# Tuning a nanobody against a DUF2087 protein

The target is a DUF2087 domain-containing protein from Bacillota.

Target sequence: MKEILKNFLDGNGVLTAFPAKRKMKLYALCYLAEKIGKDRVYSEAEINSLLCEWHSFGDPATLRRELYTHCFINRSPDGSKYRREQELPSVEELEKNYC

Starting sequence of the binder, a 126-residue nanobody: EVQLVESGGGVVQPGGSLRLSCAASGFDLDVKSMYWYRQAAGIERELIASIRPPDGQHYVDSVKGRFTISRDNSENTMYLQMNSLRAEDTGLYYCARRKNGVYRLFHPLAEEMGYWGQGTLVTVSS

The site on the target combines helical residues (Lys35, Glu46, Ser49, Leu50, Cys52, Glu53, Trp54) with loop residues (Asn12, Val14, Arg40, Tyr42, His55, Ser56). Numbering is sequential along each chain and follows no antibody scheme.

All structures, and all judgments of whether binding rises, falls or holds, are computed rather than measured. Each design is made from, and compared with, the best so far, called the working design.

## 1. F106P

Phe106, in the binder's CDR3 loop, rests against target Asn12. Versus the starting design, the F106P variant is predicted to be the stronger binder, and it becomes the working design.

Pro106 only grazes Asn12, but binder Tyr103 now meets target Ser56, and binder Arg104 gains packing against target Glu53 and a backbone hydrogen bond with target Cys52. Proline restricts the backbone and may settle the loop in a useful shape.

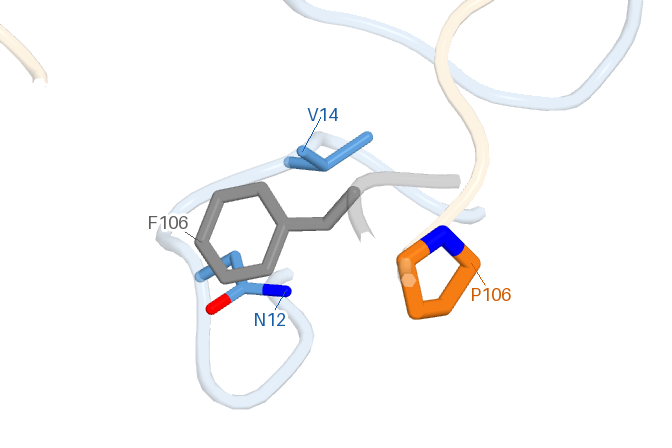
F106P beside target Asn12 and Val14, with the old side chain gray, the new one orange and target residues blue. Throughout, dashed lines are the polar contacts of just the one model drawn; only those that persist from model to model count as bonds in the text.

## 2. D28S

Asp28 in CDR1 forms a salt bridge with target Arg40 but lies near the negative target Glu46. With D28S, the binder is predicted to outperform the working design, and the replacement is kept.

Ser28 hydrogen-bonds to both residues, and binder Val31 gains contact with target Leu50. Relief from charge repulsion probably outweighs the lost salt bridge.

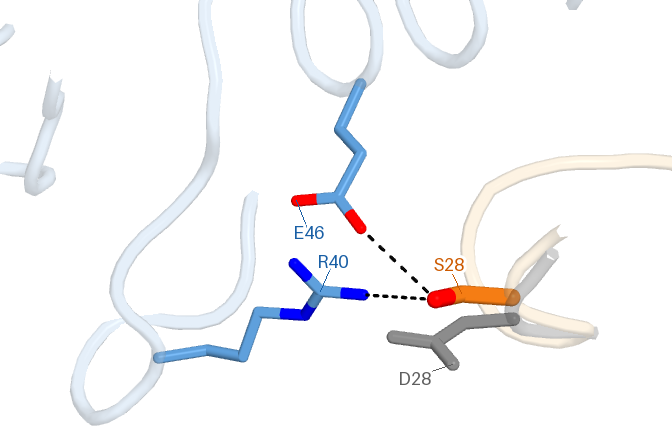
D28S with target Arg40 and Glu46.

## 3. S28N, V31I and M113Y

In CDR1, Ser28 bonds to target Arg40 and Glu46, while Val31 nestles among target Tyr42, Glu46, Ser49 and Leu50. Met113 in CDR3 has no lasting contact. This variant's modelled binding falls far below that of the working design.

Asn28 bonds only to Glu46, Ile31 loses its packing and backbone bond with Ser49, and Tyr113 finds no partner. Isoleucine may be too bulky, but the three effects cannot be separated.

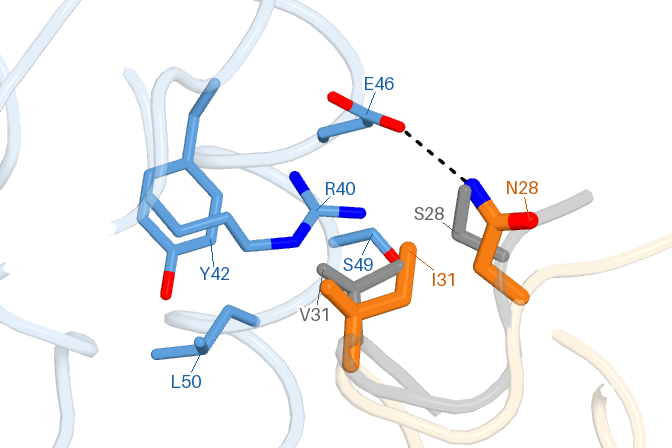
V31I and S28N with target Arg40, Tyr42, Glu46, Ser49 and Leu50.

## 4. L105N

Leu105 in CDR3 makes no stable contact with the target. With L105N, predicted binding improves, and the replacement is carried forward.

Asn105 merely brushes target Asn12. However, binder Arg52 gains a hydrogen bond to the backbone of target Glu53, and binder Val102 reaches target His55 and Ser56, so the benefit is probably indirect.

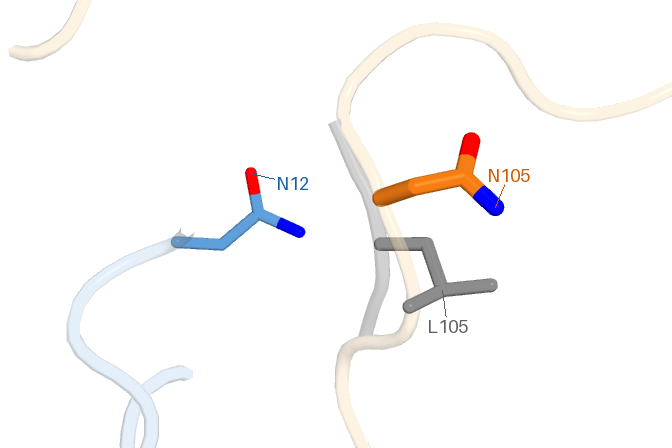
L105N with target Asn12.

## 5. Y103R

Tyr103 in CDR3 lies against target Asn12, Val14 and Glu53, and its backbone bonds to that of target Cys52. The Y103R variant is expected to bind less tightly than the working design and is set aside.

Arg103 keeps only the backbone bond, and binder Arg52, Val102 and Arg104 each lose a contact. A flexible, charged chain seems a poor substitute for the broad ring.

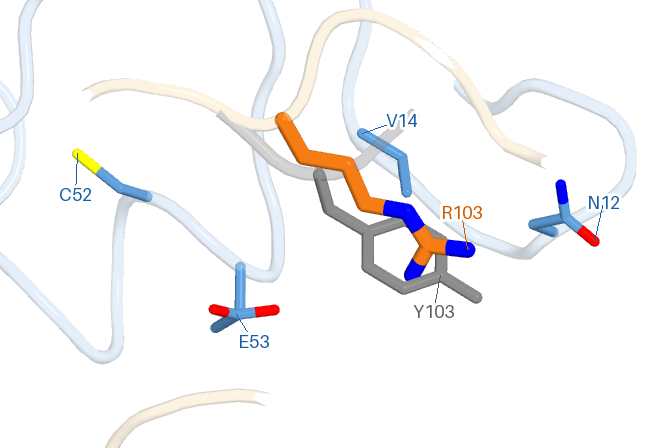
Y103R with target Asn12, Val14, Cys52 and Glu53.

## 6. P54E, Y103L and P106R

Pro54 in CDR2 touches target Lys35 and Trp54. In CDR3, Tyr103 covers target Asn12, Val14 and Glu53, and Pro106 grazes Asn12. Versus the working design, this variant is predicted to be a much weaker binder.

No reliable bound arrangement emerges. Removing two prolines and an aromatic ring could loosen both loops, but no single replacement can be blamed.

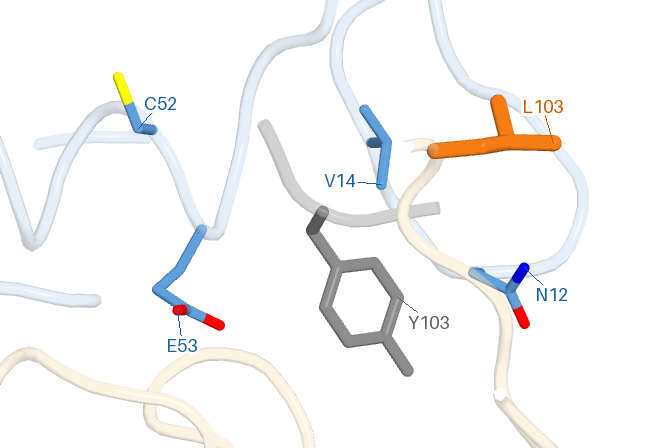
Y103L laid onto the earlier design's pose, with target Asn12, Val14, Cys52 and Glu53.

## 7. S28D

Binder Ser28 hydrogen-bonds to target Arg40 and Glu46. With aspartate restored by S28D, the binder is predicted to underperform the working design, so serine stays.

The Arg40 salt bridge returns, along with the like charge beside Glu46, and binder Val31 loses target Leu50. This mirrors design 2 and supports repulsion as the explanation.

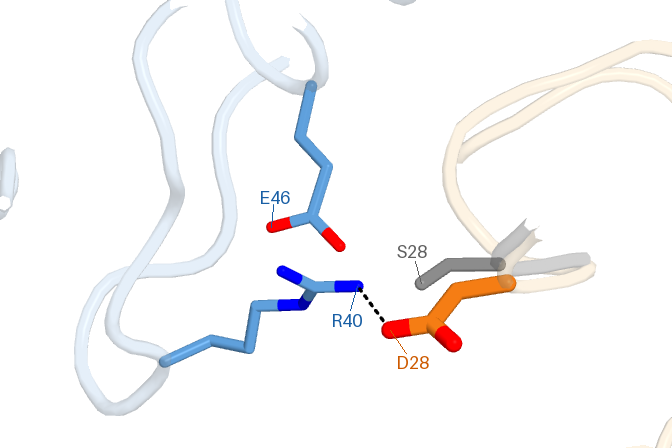
S28D with target Arg40 and Glu46.

## 8. R52S

Arg52 in CDR2 bonds to the backbones of target Asn12 and Glu53 and leans on target Trp54. The R52S variant's computed binding is far weaker than the working design's.

Ser52 makes neither bond and scarcely reaches Trp54, while binder Pro53 and Pro54 also lose some packing. New contacts elsewhere do not compensate. Arginine's length and multiple hydrogen-bond donors probably let it span the target's loop and helix.

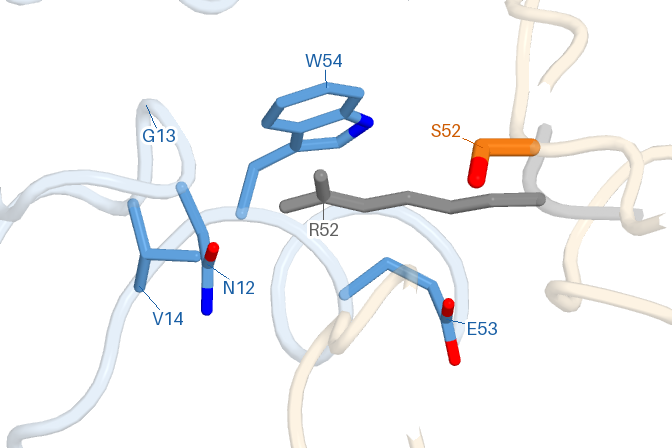
R52S with target Asn12, Gly13, Val14, Glu53 and Trp54.

## 9. R104K

Arg104 in CDR3 bonds through its backbone to target Asn12. With R104K, predicted binding stays about where it was, and the working design keeps arginine.

Lys104 makes the same bond. A backbone contact plausibly tolerates an exchange between two long, positive side chains.

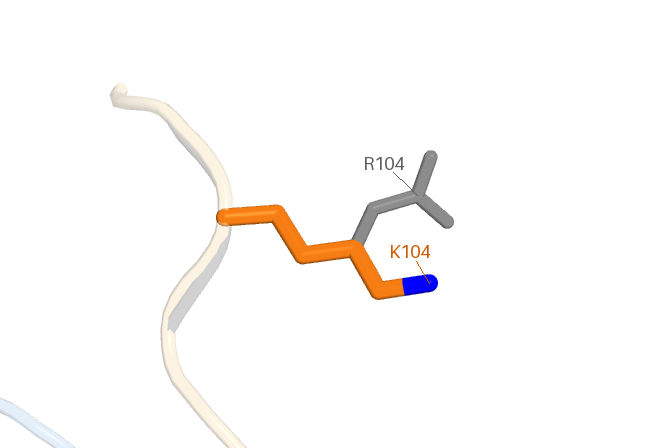
R104K, with no target residue close enough to be drawn.

## 10. D30N, V102L and R104E

Binder Asp30 forms a salt bridge with target Arg40. In CDR3, Val102 touches target Cys52, His55 and Ser56, and Arg104 bonds to target Asn12. This variant is expected to bind far less tightly than the working design.

It cannot be placed on the target with confidence. The neutralized charge, the larger leucine and the charge reversal could each contribute.

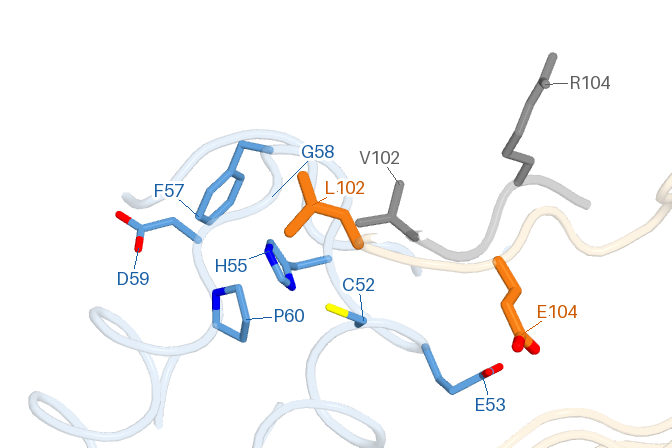
V102L and R104E laid onto the earlier design's pose, with target Cys52, Glu53, His55, Phe57, Gly58, Asp59 and Pro60.

## 11. S28W, R52W and R104S

All three original binder residues make hydrogen bonds: Ser28 to target Arg40 and Glu46, Arg52 to target Asn12 and Glu53, and Arg104 to target Asn12. Versus the working design, this variant is predicted to be by far the weaker binder.

Its position on the target is uncertain. Two bulky tryptophans may disrupt the polar contacts, though the effects are not isolated.

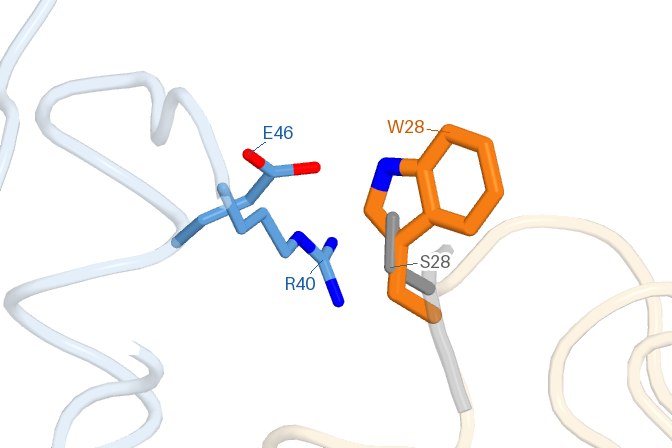
S28W with target Arg40 and Glu46.

## 12. V31K, P54Q and V102N

Binder Val31 sits among target Tyr42, Glu46, Ser49 and Leu50, binder Pro54 meets target Lys35 and Trp54, and binder Val102 meets target Cys52, His55 and Ser56. With all three replaced, the binder is predicted to fall far short of the working design.

No dependable model of the complex results. Making three nonpolar contact residues polar or charged probably sacrifices packing.

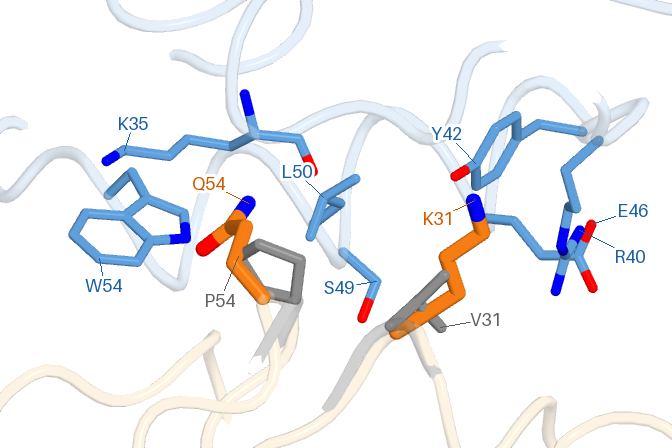
V31K and P54Q laid onto the earlier design's pose, with target Lys35, Arg40, Tyr42, Glu46, Ser49, Leu50 and Trp54.

## 13. S28R, S33Y and R52Y

Binder Ser28 bonds to target Arg40 and Glu46, binder Ser33 to target Glu53, and binder Arg52 to the backbones of target Asn12 and Glu53. This variant's modelled binding trails the working design's by a wide margin.

Its contacts cannot be assigned reliably. Larger side chains may crowd both serine sites, and tyrosine may fail to reproduce arginine's bonds.

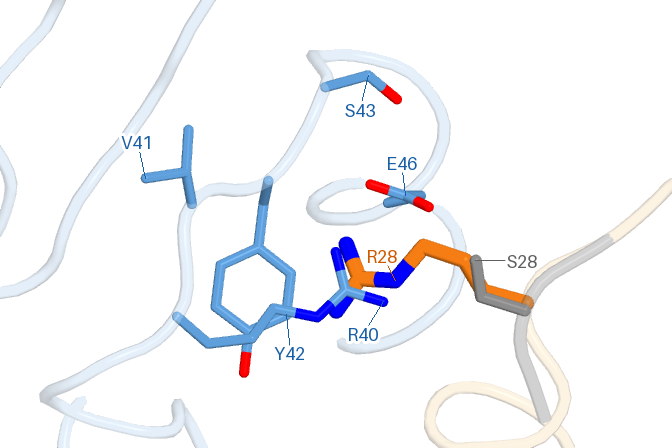
S28R laid onto the earlier design's pose, with target Arg40, Val41, Tyr42, Ser43 and Glu46.

## 14. G56D, G101P and H107E

Gly56 in CDR2 and His107 in CDR3 have no lasting target contact, and binder Gly101 only skims target Cys52. With these replacements, predicted binding gets better, and all three enter the working design.

Asp56 lies against target Trp54, Pro101 skims target Cys52 and Glu53, and Glu107 has no partner. Binder Lys32 gains a hydrogen bond to target Ser49, while Glu53 gains packing from binder Arg52 and a salt bridge from binder Arg98. Binder Pro54 and Val102 lose some contacts. Added packing or a stiffer CDR3 may explain the gain, but the credit belongs to the set.

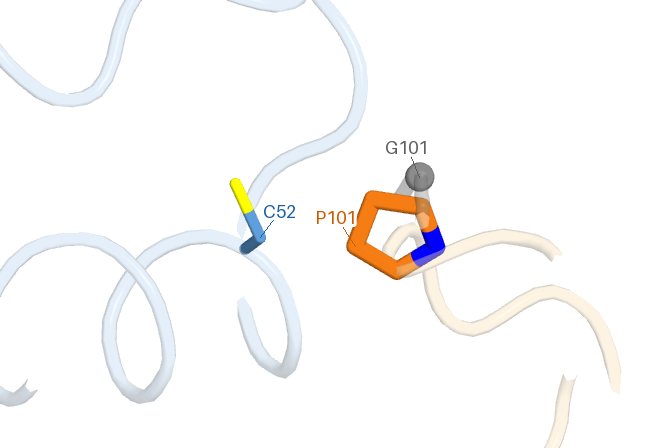
G101P with target Cys52.

## 15. S33Y

Ser33 in CDR1 bonds to target Glu53 through both backbone and side chain. The S33Y variant is expected to bind much less tightly than the working design.

Tyr33 retains only the backbone bond, and binder Arg52 and Arg98 both lose hold of Glu53. The large ring probably disturbs the whole network around this glutamate.

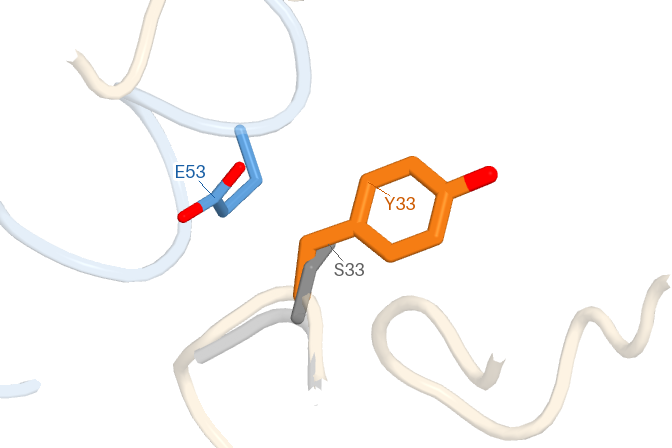
S33Y with target Glu53.

## 16. V31Q

Binder Val31 fits against target Tyr42, Glu46, Ser49 and Leu50. Versus the working design, the V31Q variant is predicted to be a far weaker binder.

No trustworthy bound structure is found. Glutamine is longer and polar, and the site seems to prefer a compact hydrophobic group, consistent with the designs containing isoleucine or lysine here.

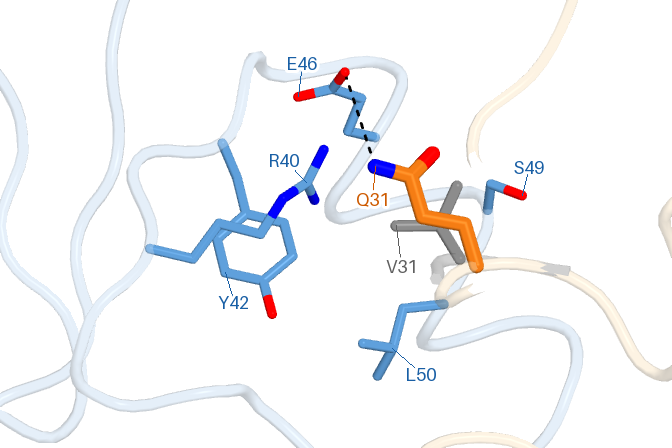
V31Q with target Arg40, Tyr42, Glu46, Ser49 and Leu50.

## 17. K32R, R98Y and V102T

Binder Lys32 bonds to target Ser49, binder Arg98 pairs with target Glu53, and binder Val102 touches target Ser56. With these replacements, the binder is predicted to underperform the working design.

Arg32 takes over the Glu53 salt bridge, Tyr98 has no stable contact, and Thr102 only brushes the target. Binder Val31 and Tyr103 lose their backbone hydrogen bonds, suggesting that the combination shifts both loops.

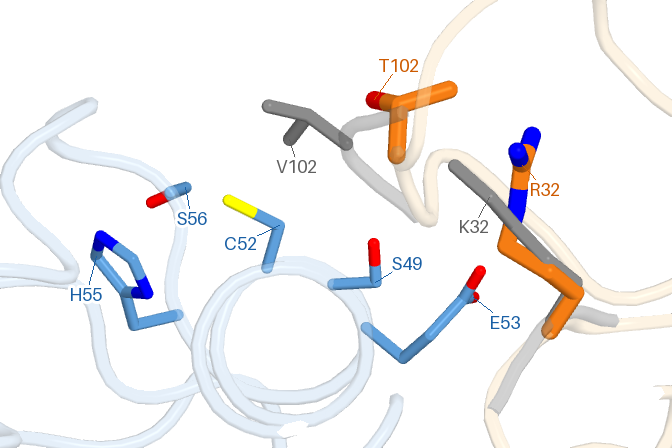
K32R and V102T with target Ser49, Cys52, Glu53, His55 and Ser56.

## 18. S28N

Binder Ser28 links target Arg40 and Glu46. The S28N variant's computed binding roughly parallels that of the working design, which keeps serine.

Asn28 bonds only to Glu46, so avoiding negative charge seems to matter more than reaching Arg40. The loss in design 3 therefore probably involves its other replacements, although the background sequence differs.

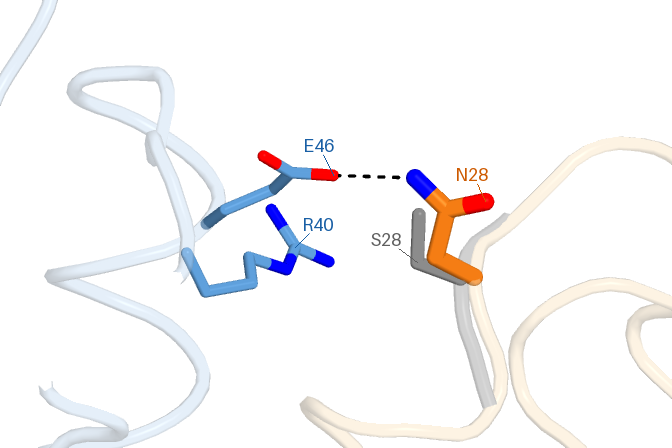
S28N with target Arg40 and Glu46.

## 19. Y103V

Binder Tyr103 spreads across target Asn12, Val14 and Glu53 and shares a backbone bond with target Cys52. With Y103V, predicted binding gets much worse.

Val103 keeps only the Glu53 contact, and binder Arg52 loses its grip on that residue. Valine is probably too short to cover the ring's surface.

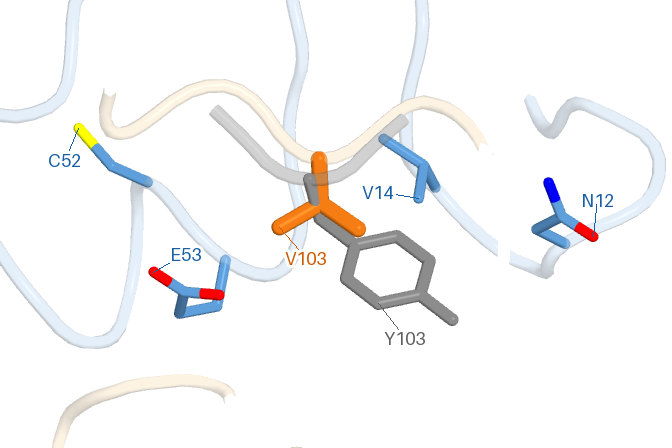
Y103V with target Asn12, Val14, Cys52 and Glu53.

## What the target wants from a binder

The best of the series is design 14, carrying D28S, G56D, G101P, L105N, F106P and H107E. It is predicted to bind far better than the starting design, with a confidently modelled interface.

Final sequence: EVQLVESGGGVVQPGGSLRLSCAASGFSLDVKSMYWYRQAAGIERELIASIRPPDDQHYVDSVKGRFTISRDNSENTMYLQMNSLRAEDTGLYYCARRKNPVYRNPEPLAEEMGYWGQGTLVTVSS

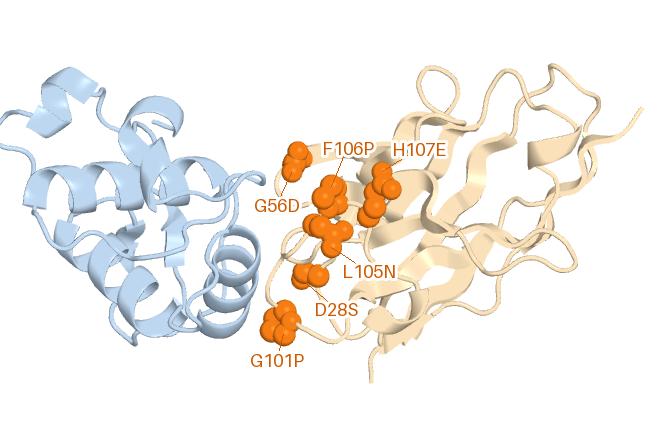
The whole final complex, with the target pale blue, the binder pale orange and side chains that differ from the start as orange spheres.

In the binder's CDR1, the predictions favor a small, neutral hydrogen-bonding residue at 28 beside target Glu46, leaving binder Asp30 to pair with target Arg40. They also favor compact, hydrophobic valine at 31 and a small serine at 33.

Target Glu53 is the hub, engaged by binder Ser33, Arg52, Pro53, Arg98 and Tyr103. The models prefer a long arginine at binder position 52 to reach the target backbone and an aromatic tyrosine at 103 to cover target Asn12 and Val14. In CDR3, Asn105 and Pro106 appear to help indirectly, and position 104 accepts lysine or arginine.

The predictions argue against giving the binder a negative charge at 28, a long polar chain at 31, bulk at 33, a short side chain at 52 or a nonaromatic residue at 103.